The target is a cell wall anchor protein from Niastella, or possibly one domain of it. Its binding site is a long helical stretch, where hydrophobic and aromatic side chains alternate with threonines and charged patches.

Target sequence: MQSNEMILNALTGITTATITWYAARRKNKAETYISELDAVERAVKVWRELGEGMQKKYEALHDEVEILRSEVKVLREDNRQLKKENQRLVQQIKTLSGEKG

The starting design is a 92-residue minibinder with three helices: SYMEKRIKATLAALEAAMAQAKADIQALEDSGDDSDETKADIKTLKALLIRLQELYKFAQYKLDNIGGDPKDILKEWKKRGDIAEKKIKKLR

Predicted structure:
């Protein structure tokens, strides 16, 4: 869910920025021809760097989820053991109460 | 769904921009102007078109893989960026 939103926001943001730059360029065509290819190349580098950042965040989140899954599994096992012990104690109390009377 | 609508809007915007870039390139090529300024303009527009095309391919992949594993989707993002960089580098 969060990873899909992150990716979609990145796609939408880069697309909007690229199209806005192009619209401005078409309007002001006469002024900046010499450096424009370098600007497009730099924009692709930003695209790649954004992907690397997203990958690192996804990997960190995935690792955190796997740790939490393991903890939940342990807690479920502990809960089962506690319920079993509680049942034994309740039965012991009933036996003692019945013997006393 | 919301994500499908956003991706489809992105695809439509990219299609319009790609069509315009192609038309601008064709108009310059048809102009008969062989100046260094016009050649540089064509090169920049071709680089822009490459970037738009690779963004379009990624957006289409994401639309086709809405429920996909984010690891695979991010791998596609990287692949498309790498292809765009290589293609633009060849324009120099």
């Amino acid at each position: 869910m969060q990873s899909n939103e992150m990716i979609l926001n990145a796609l939408t943001g880069i697309t909007t920025a690229t199209i806005t730059w192009y619209a401005a360029r078409r309007k002001n065509k006469a002024e900046t021809y010499i450096s424009e290819l370098d600007a497009v190349e730099r924009a692709v580098k930003v695209w790649r760097e954004l992907g690397e950042g997203m990958q690192k965040k996804y990997e960190a989140l995935h690792d955190e989820v796997e740790i939490l899954r393991s903890e939940v599994k342990v807690l479920r096992e502990d809960n089962r053991q506690l319920k079993k012990e509680n049942q034994r104690l309740v039965q012991q109390i009933k036996t003692l109460s019945g013997e006393k009377g | 769904s919301y994500m499908e609508k956003r991706i489809k809007a992105t695809l439509a915007a990219l299609e319009a921009a790609m069509a315009q870039a192609k038309a601008d390139i064709q108009a310059l090529e048809d102009s008969g102007d062989d100046s260094d300024e016009t050649k540089a303009d064509i090169k920049t527009l071709k680089a822009l078109l490459i970037r738009l095309q690779e963004l379009y391919k990624f957006a289409q992949y994401k639309l086709d893989n809405i429920g996909g594993d984010p690891k695979d989707i991010l791998k596609e993002w990287k692949k498309r960026g790498d292809i765009a960089e290589k293609k633009i580098k060849k324009l120099r």

All the structures and binding effects described here are computed, not measured. Each mutant is made from the running best, initially the starting design, and compared with it. Mutations always refer to the binder.

Q: Binder Gln20 lies against target Tyr22 and Arg26, and binder Glu54 against target Trp47. What do Gln20Lys and Glu54Asp do?

A: Predicted affinity holds steady, and neither is kept. The lysine preserves the Tyr22 contacts but brings a positive charge near Arg26, while the shorter aspartate leaves Trp47. Together, these changes appear tolerable.

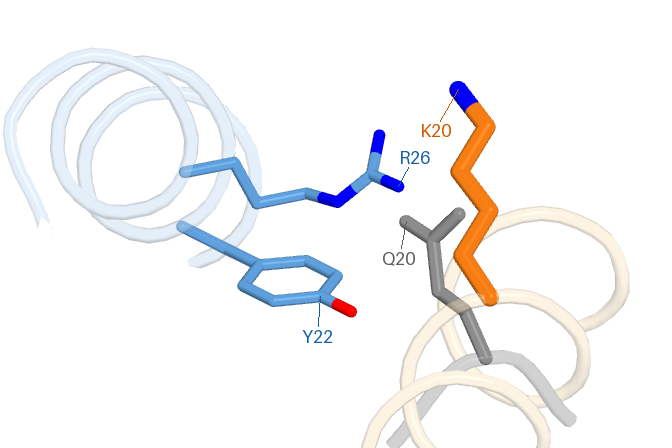
Gln20Lys, with the old side chain in gray, the new one in orange, and target Tyr22 and Arg26 in blue. Each close-up shows one of several predicted models, with close polar atoms joined by dashes; the discussion ignores those that don't recur across predictions.

Q: Binder Lys78 has no steady partner, and binder Arg80 rests on target Trp47. How do Lys78Ile and Arg80Trp fare?

A: The pair is predicted to boost binding, and this mutant becomes the running best. The isoleucine settles against target Gly51, Glu52 and Gln55, while the tryptophan still meets Trp47. Glycine leaves a hollow on a helix surface, and filling it with a hydrophobic side chain plausibly helps, though neither mutation is tested alone.

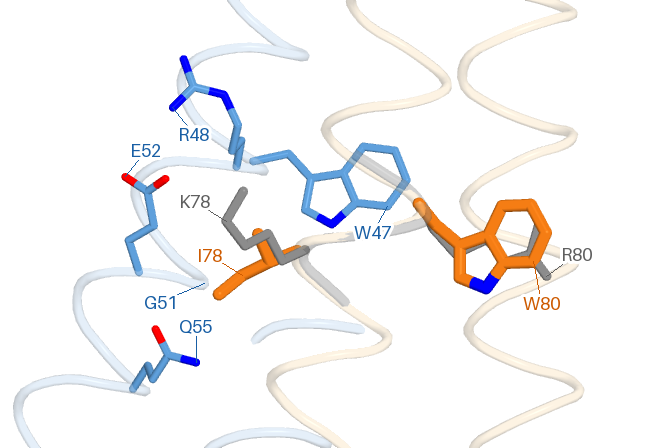
Lys78Ile and Arg80Trp with target Trp47, Arg48, Gly51, Glu52 and Gln55.

Q: Binder Ala21 touches target Tyr22, while binder Gly81 only grazes target Val44 and Trp47. What about Ala21Val and Gly81Ala?

A: The predicted effect is neutral, so the running best stays. Valine keeps the Tyr22 contacts, and the new alanine reaches target Trp47 and Arg48. Binder Ala84 and Ile88 both lose Val44, which may cancel any gain.

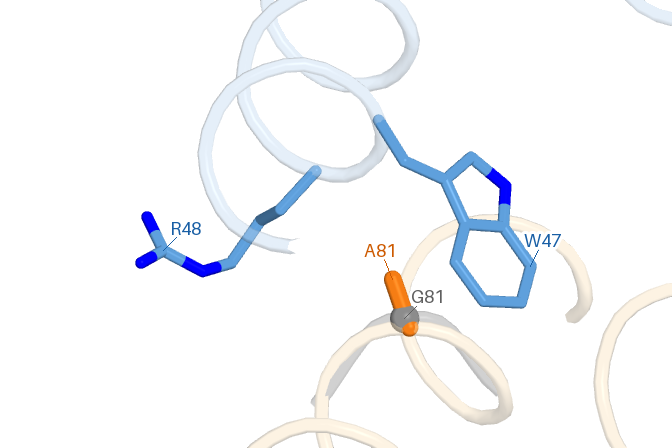
Gly81Ala with target Trp47 and Arg48.

Q: Binder Leu14 sits against target Thr15, and binder Lys62 hydrogen-bonds to target Asn4. What follows from Leu14Tyr and Lys62Gln?

A: Predicted affinity is about the same, and both are set aside. Tyrosine adds a hydrogen bond to Thr15, while glutamine bonds to the Asn4 backbone and touches target Leu8. The added bond may do little more than replace one with water.

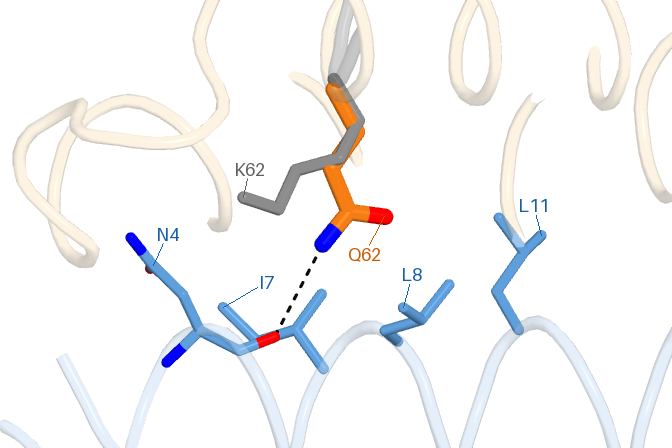
Lys62Gln with target Asn4, Ile7, Leu8 and Leu11.

Q: Binder Glu54 meets target Trp47, and binder Ala59 meets target Leu11. What happens with Glu54Tyr and Ala59Val?

A: Predicted affinity falls, and the mutant is dropped. Both residues keep their partners, but binder Phe58, Trp80 and Ala84 lose contact with target Ile7, Trp47 and Val44, respectively. The extra bulk may nudge the helices apart.

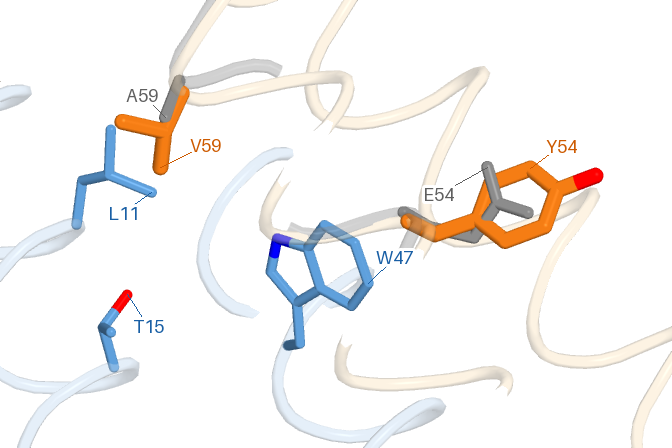
Ala59Val and Glu54Tyr with target Leu11, Thr15 and Trp47.

Q: Binder Ala40 touches target Tyr33, and binder Ile78 covers target Gly51, Glu52 and Gln55. How do Ala40Gln and Ile78Met compare?

A: The calculation has no clear preference, so neither is carried forward. Glutamine finds no steady partner, while methionine covers the isoleucine's patch plus target Arg48. That patch seems to accept either hydrophobic shape.

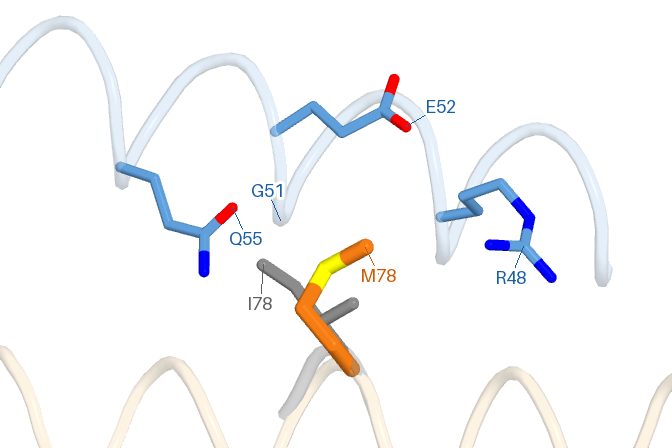
Ile78Met with target Arg48, Gly51, Glu52 and Gln55.

Q: Binder Arg51 hydrogen-bonds to target Thr18 and touches target Ala43 and Val44. Binder Leu55 lies against target Ile14 and Trp47. What do Arg51Ser and Leu55Asp do?

A: They are predicted to diminish binding sharply and are discarded. Serine loses Thr18 and hardly reaches the target. Aspartate bonds to target Thr15 and keeps Trp47 but gives up Ile14. Lost packing and a partly buried charge are both likely costs.

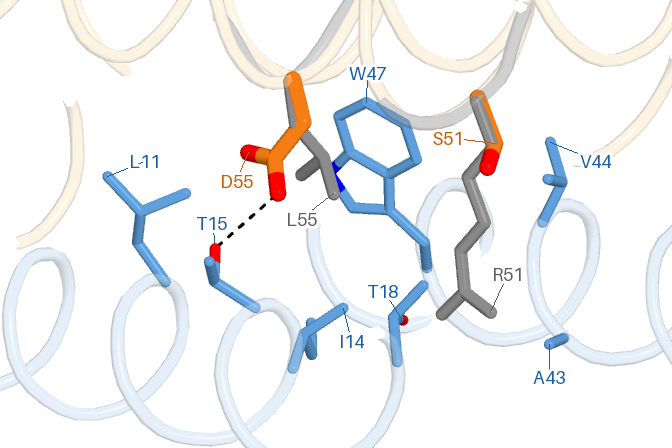
Leu55Asp and Arg51Ser with target Leu11, Ile14, Thr15, Thr18, Ala43, Val44 and Trp47.

Q: Binder Ala17 and Ala47 touch target Ile19 and Val40, respectively. What is the effect of Ala17Gly and Ala47Thr?

A: The predicted effect is negative, and both alanines stay. Glycine nearly loses Ile19, while threonine keeps Val40 and adds target Leu37. Both replacements suit a helix less well than alanine, which may contribute.

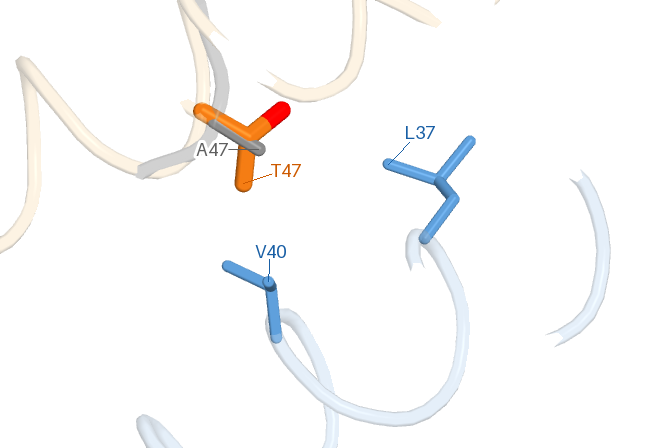
Ala47Thr with target Leu37 and Val40.

Q: Binder Ala59 contacts target Leu11, and binder Ile88 contacts target Glu41 and Val44. How do Ala59Met and Ile88Glu fare?

A: The calculation strongly disfavors them, and neither is kept. The binder cannot be placed reliably, so its new contacts are unknown. Glutamate might repel Glu41, and methionine might crowd Leu11.

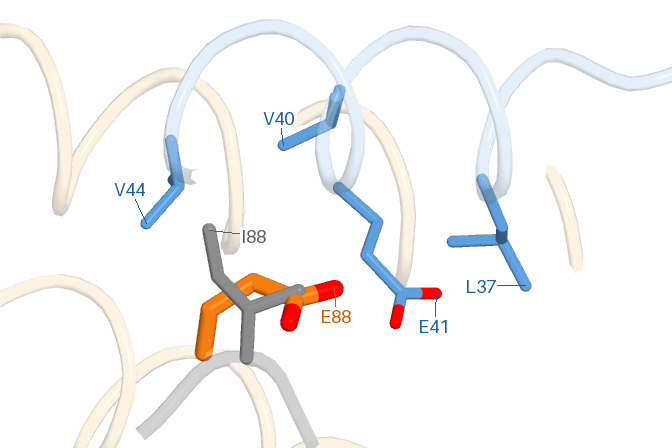
Ile88Glu with target Leu37, Val40, Glu41 and Val44.

Q: Binder Ile7 leans on target Leu8, and binder Ala84 on target Val44. What about Ile7Val and Ala84Tyr?

A: Predicted affinity falls steeply, leaving the running best unchanged. No trustworthy arrangement of the complex emerges. A tyrosine ring in an alanine's space seems a likelier cause than trimming the isoleucine, but the pair cannot settle that.

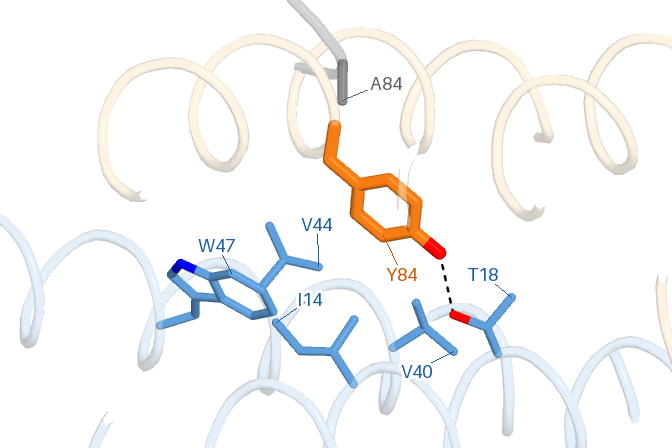
Ala84Tyr with target Ile14, Thr18, Val40, Val44 and Trp47.

Q: Binder Ile66, in a loop, brushes target Asn4. Binder Glu85 touches target Lys45 and forms a salt bridge with target Arg48. What comes of Ile66Leu and Glu85Asp?

A: The predicted effect is strongly negative, and both are dropped. Leucine still brushes Asn4, and aspartate keeps the salt bridge but not Lys45. Elsewhere, packing against target Thr18 and Val44 thins out. These shifts do not readily explain so large a loss.

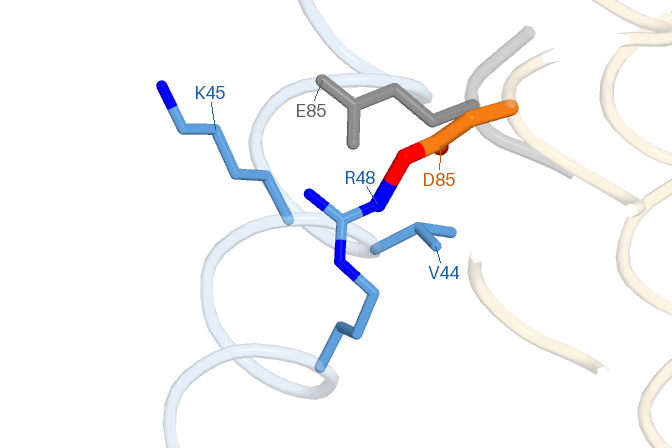
Glu85Asp with target Val44, Lys45 and Arg48.

Q: Binder Ala21 touches target Tyr22, and binder Asp82 grazes target Arg48. Binder Arg51 bonds to target Thr18 and meets target Ala43 and Val44, while binder Leu55 meets target Ile14 and Trp47. What do Ala21Val, Arg51His, Leu55Gln and Asp82Glu do?

A: Predicted affinity rises, and all four enter the running best. Histidine lies against Ala43, Val44 and Trp47, letting go of Thr18. Glutamine keeps the leucine's contacts and hydrogen-bonds to target Thr15 and Thr18. The valine and glutamate keep their predecessors' contacts, and binder Trp80 leaves Trp47. Glutamine may suit this spot because it reaches both hydroxyls without the charge aspartate brings, but no single mutation can take the credit.

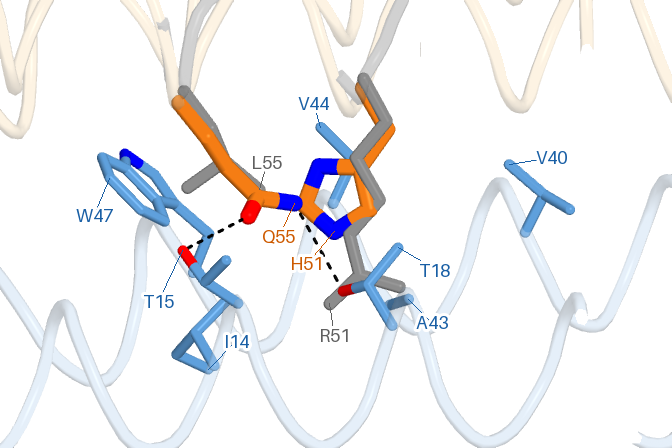
Arg51His and Leu55Gln with target Ile14, Thr15, Thr18, Val40, Ala43, Val44 and Trp47.

Q: Binder Leu14 touches target Thr15. Binder Asp41 forms salt bridges with target Arg25 and Lys29 and sits near target Glu36. How do Leu14Ile and Asp41Leu compare?

A: Predicted binding is essentially unchanged, and neither is adopted. Isoleucine keeps Thr15, while the new leucine only skims target Tyr33. Relief from Glu36 repulsion, plus a new salt bridge between binder Glu82 and target Arg48, may offset the lost bridges.

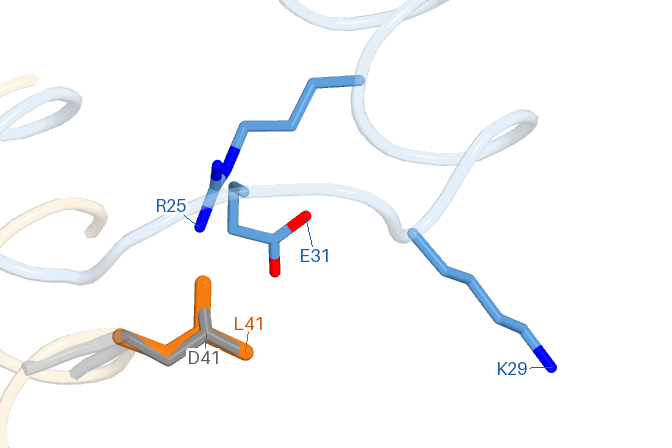
Asp41Leu with target Arg25, Lys29 and Glu31.

Q: Binder Thr10 touches target Leu11 and Thr15, and binder Asp24 pairs with target Tyr22 and Arg26. Binder Lys75 grazes target Gln55, while binder Arg92 touches target Leu37 and forms salt bridges with target Asp38 and Glu41. What happens with Thr10His, Asp24Trp, Lys75Gln and Arg92Met?

A: This set is predicted to diminish binding greatly and is discarded. The modelled complex is too uncertain to show contacts. Removing complementary charges while adding bulky rings could be responsible.

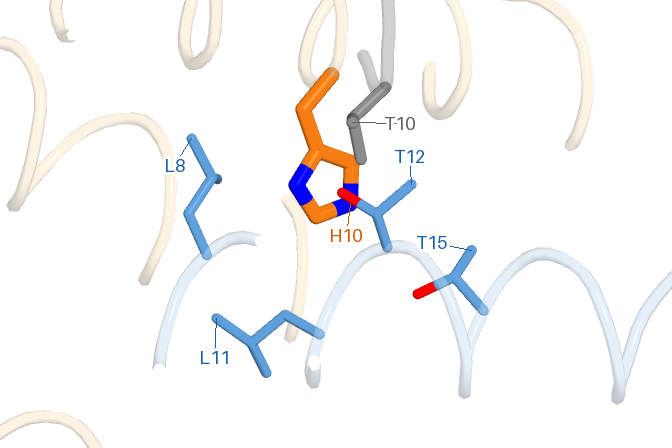
Thr10His with target Leu8, Leu11, Thr12 and Thr15.

Q: Binder Arg6 touches target Leu8 and hydrogen-bonds to target Asn9 and Thr12. Binder Leu45 meets target Arg25, binder Glu54 meets target Trp47, and binder Ile88 meets target Glu41 and Val44. What about Arg6Gln, Leu45Ile, Glu54Arg and Ile88Ala?

A: The mutant is disfavored by the calculation and left behind. Glutamine keeps Leu8 but loses the hydrogen bonds, and the other three make only glancing contact. The cost may be spread across these loosened patches.

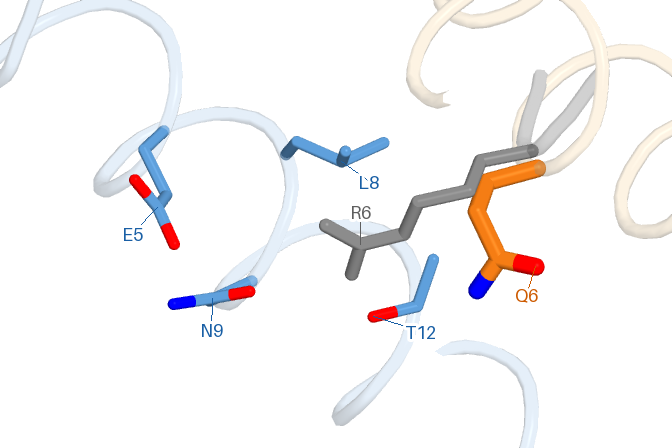
Arg6Gln with target Glu5, Leu8, Asn9 and Thr12.

Q: Binder Glu54 rests on target Trp47, and binder Phe58 spans target Ile7, Leu11 and Trp47. What follows from Glu54Asp and Phe58Ala?

A: Predicted affinity falls, so the running best stands. Aspartate hydrogen-bonds to Trp47, while alanine loses Ile7 and Leu11. Since Glu54Asp is tolerated in an earlier mutant, the missing ring is the likelier cause.

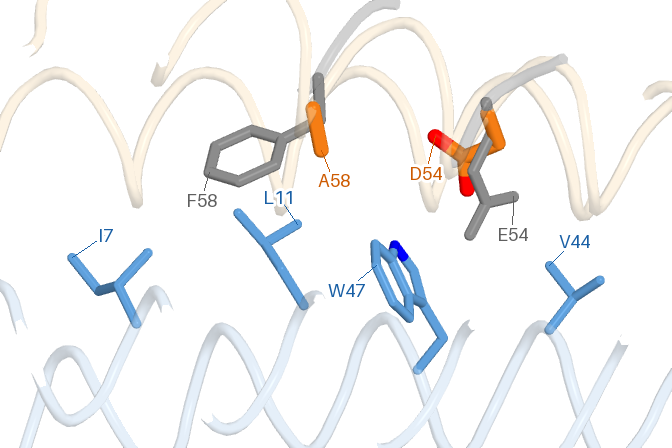
Phe58Ala and Glu54Asp with target Ile7, Leu11, Val44 and Trp47.

Q: Binder Ala47 touches target Val40, and binder Leu74 touches target Ile7, Met54 and Gln55. How do Ala47Arg and Leu74Phe fare?

A: Their predicted effect is negative, and neither is kept. Arginine adds a hydrogen bond to the backbone of target Leu37, and phenylalanine adds target Met6 and Tyr58. However, binder Thr44 and Arg92 lose their hold on Leu37, so the larger side chains may displace useful contacts.

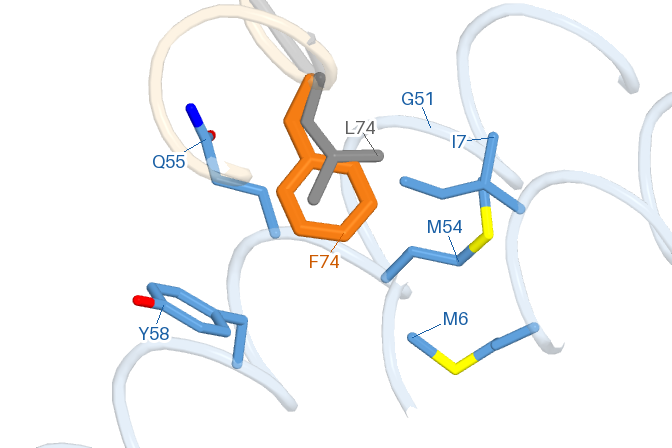
Leu74Phe with target Met6, Ile7, Gly51, Met54, Gln55 and Tyr58.

The overall best design carries Ala21Val, Arg51His, Leu55Gln, Lys78Ile, Arg80Trp and Asp82Glu. The calculation strongly favors it over the start and models its interface with confidence.

Final sequence: SYMEKRIKATLAALEAAMAQVKADIQALEDSGDDSDETKADIKTLKALLIHLQEQYKFAQYKLDNIGGDPKDILKEWIKWGEIAEKKIKKLR

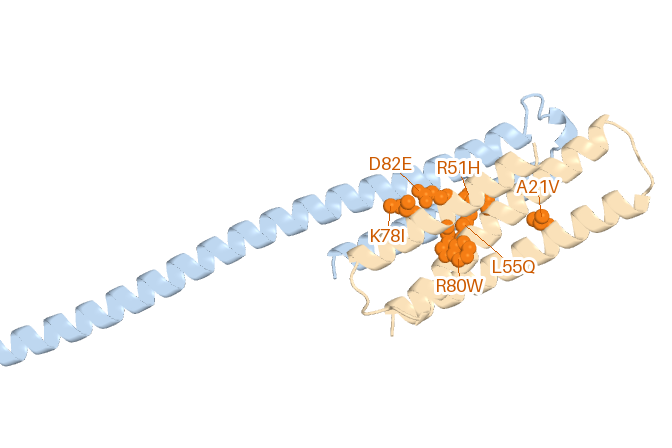
The final complex, with the target in pale blue, the binder in pale orange, and side chains that differ from the start as orange spheres.

For this target, the predictions favor a hydrophobic core with well-placed polar groups. Binder Phe58, Leu74 and Trp77 cover the surface formed by target Ile7, Leu11, Trp47 and Met54, and isoleucine or methionine at binder position 78 covers target Gly51. In the middle, the favored combination has binder His51 against target Val44 and Trp47, with an uncharged hydrogen-bonding side chain, binder Gln55, reaching target Thr15 and Thr18.

Around that core, the predictions favor keeping binder Ala84 and Ile88 as nonpolar partners for target Val44, and binder Arg6 as a long hydrogen-bond donor to target Asn9 and Thr12. They also favor designs that retain matched charges, with binder Asp24, Glu85 and Arg92 facing target Arg26, Arg48 and the Asp38 and Glu41 pair, respectively.

The calculation disfavors mutants that enlarge the binder's alanines at 47, 59 or 84, put acids at 55 or 88, or shorten its side chains at 17, 58, 85 or 88. Each of these mutations comes with others, so the individual lessons remain inferences. Overall, the predictions favor new contacts that leave the close fit of the helices intact.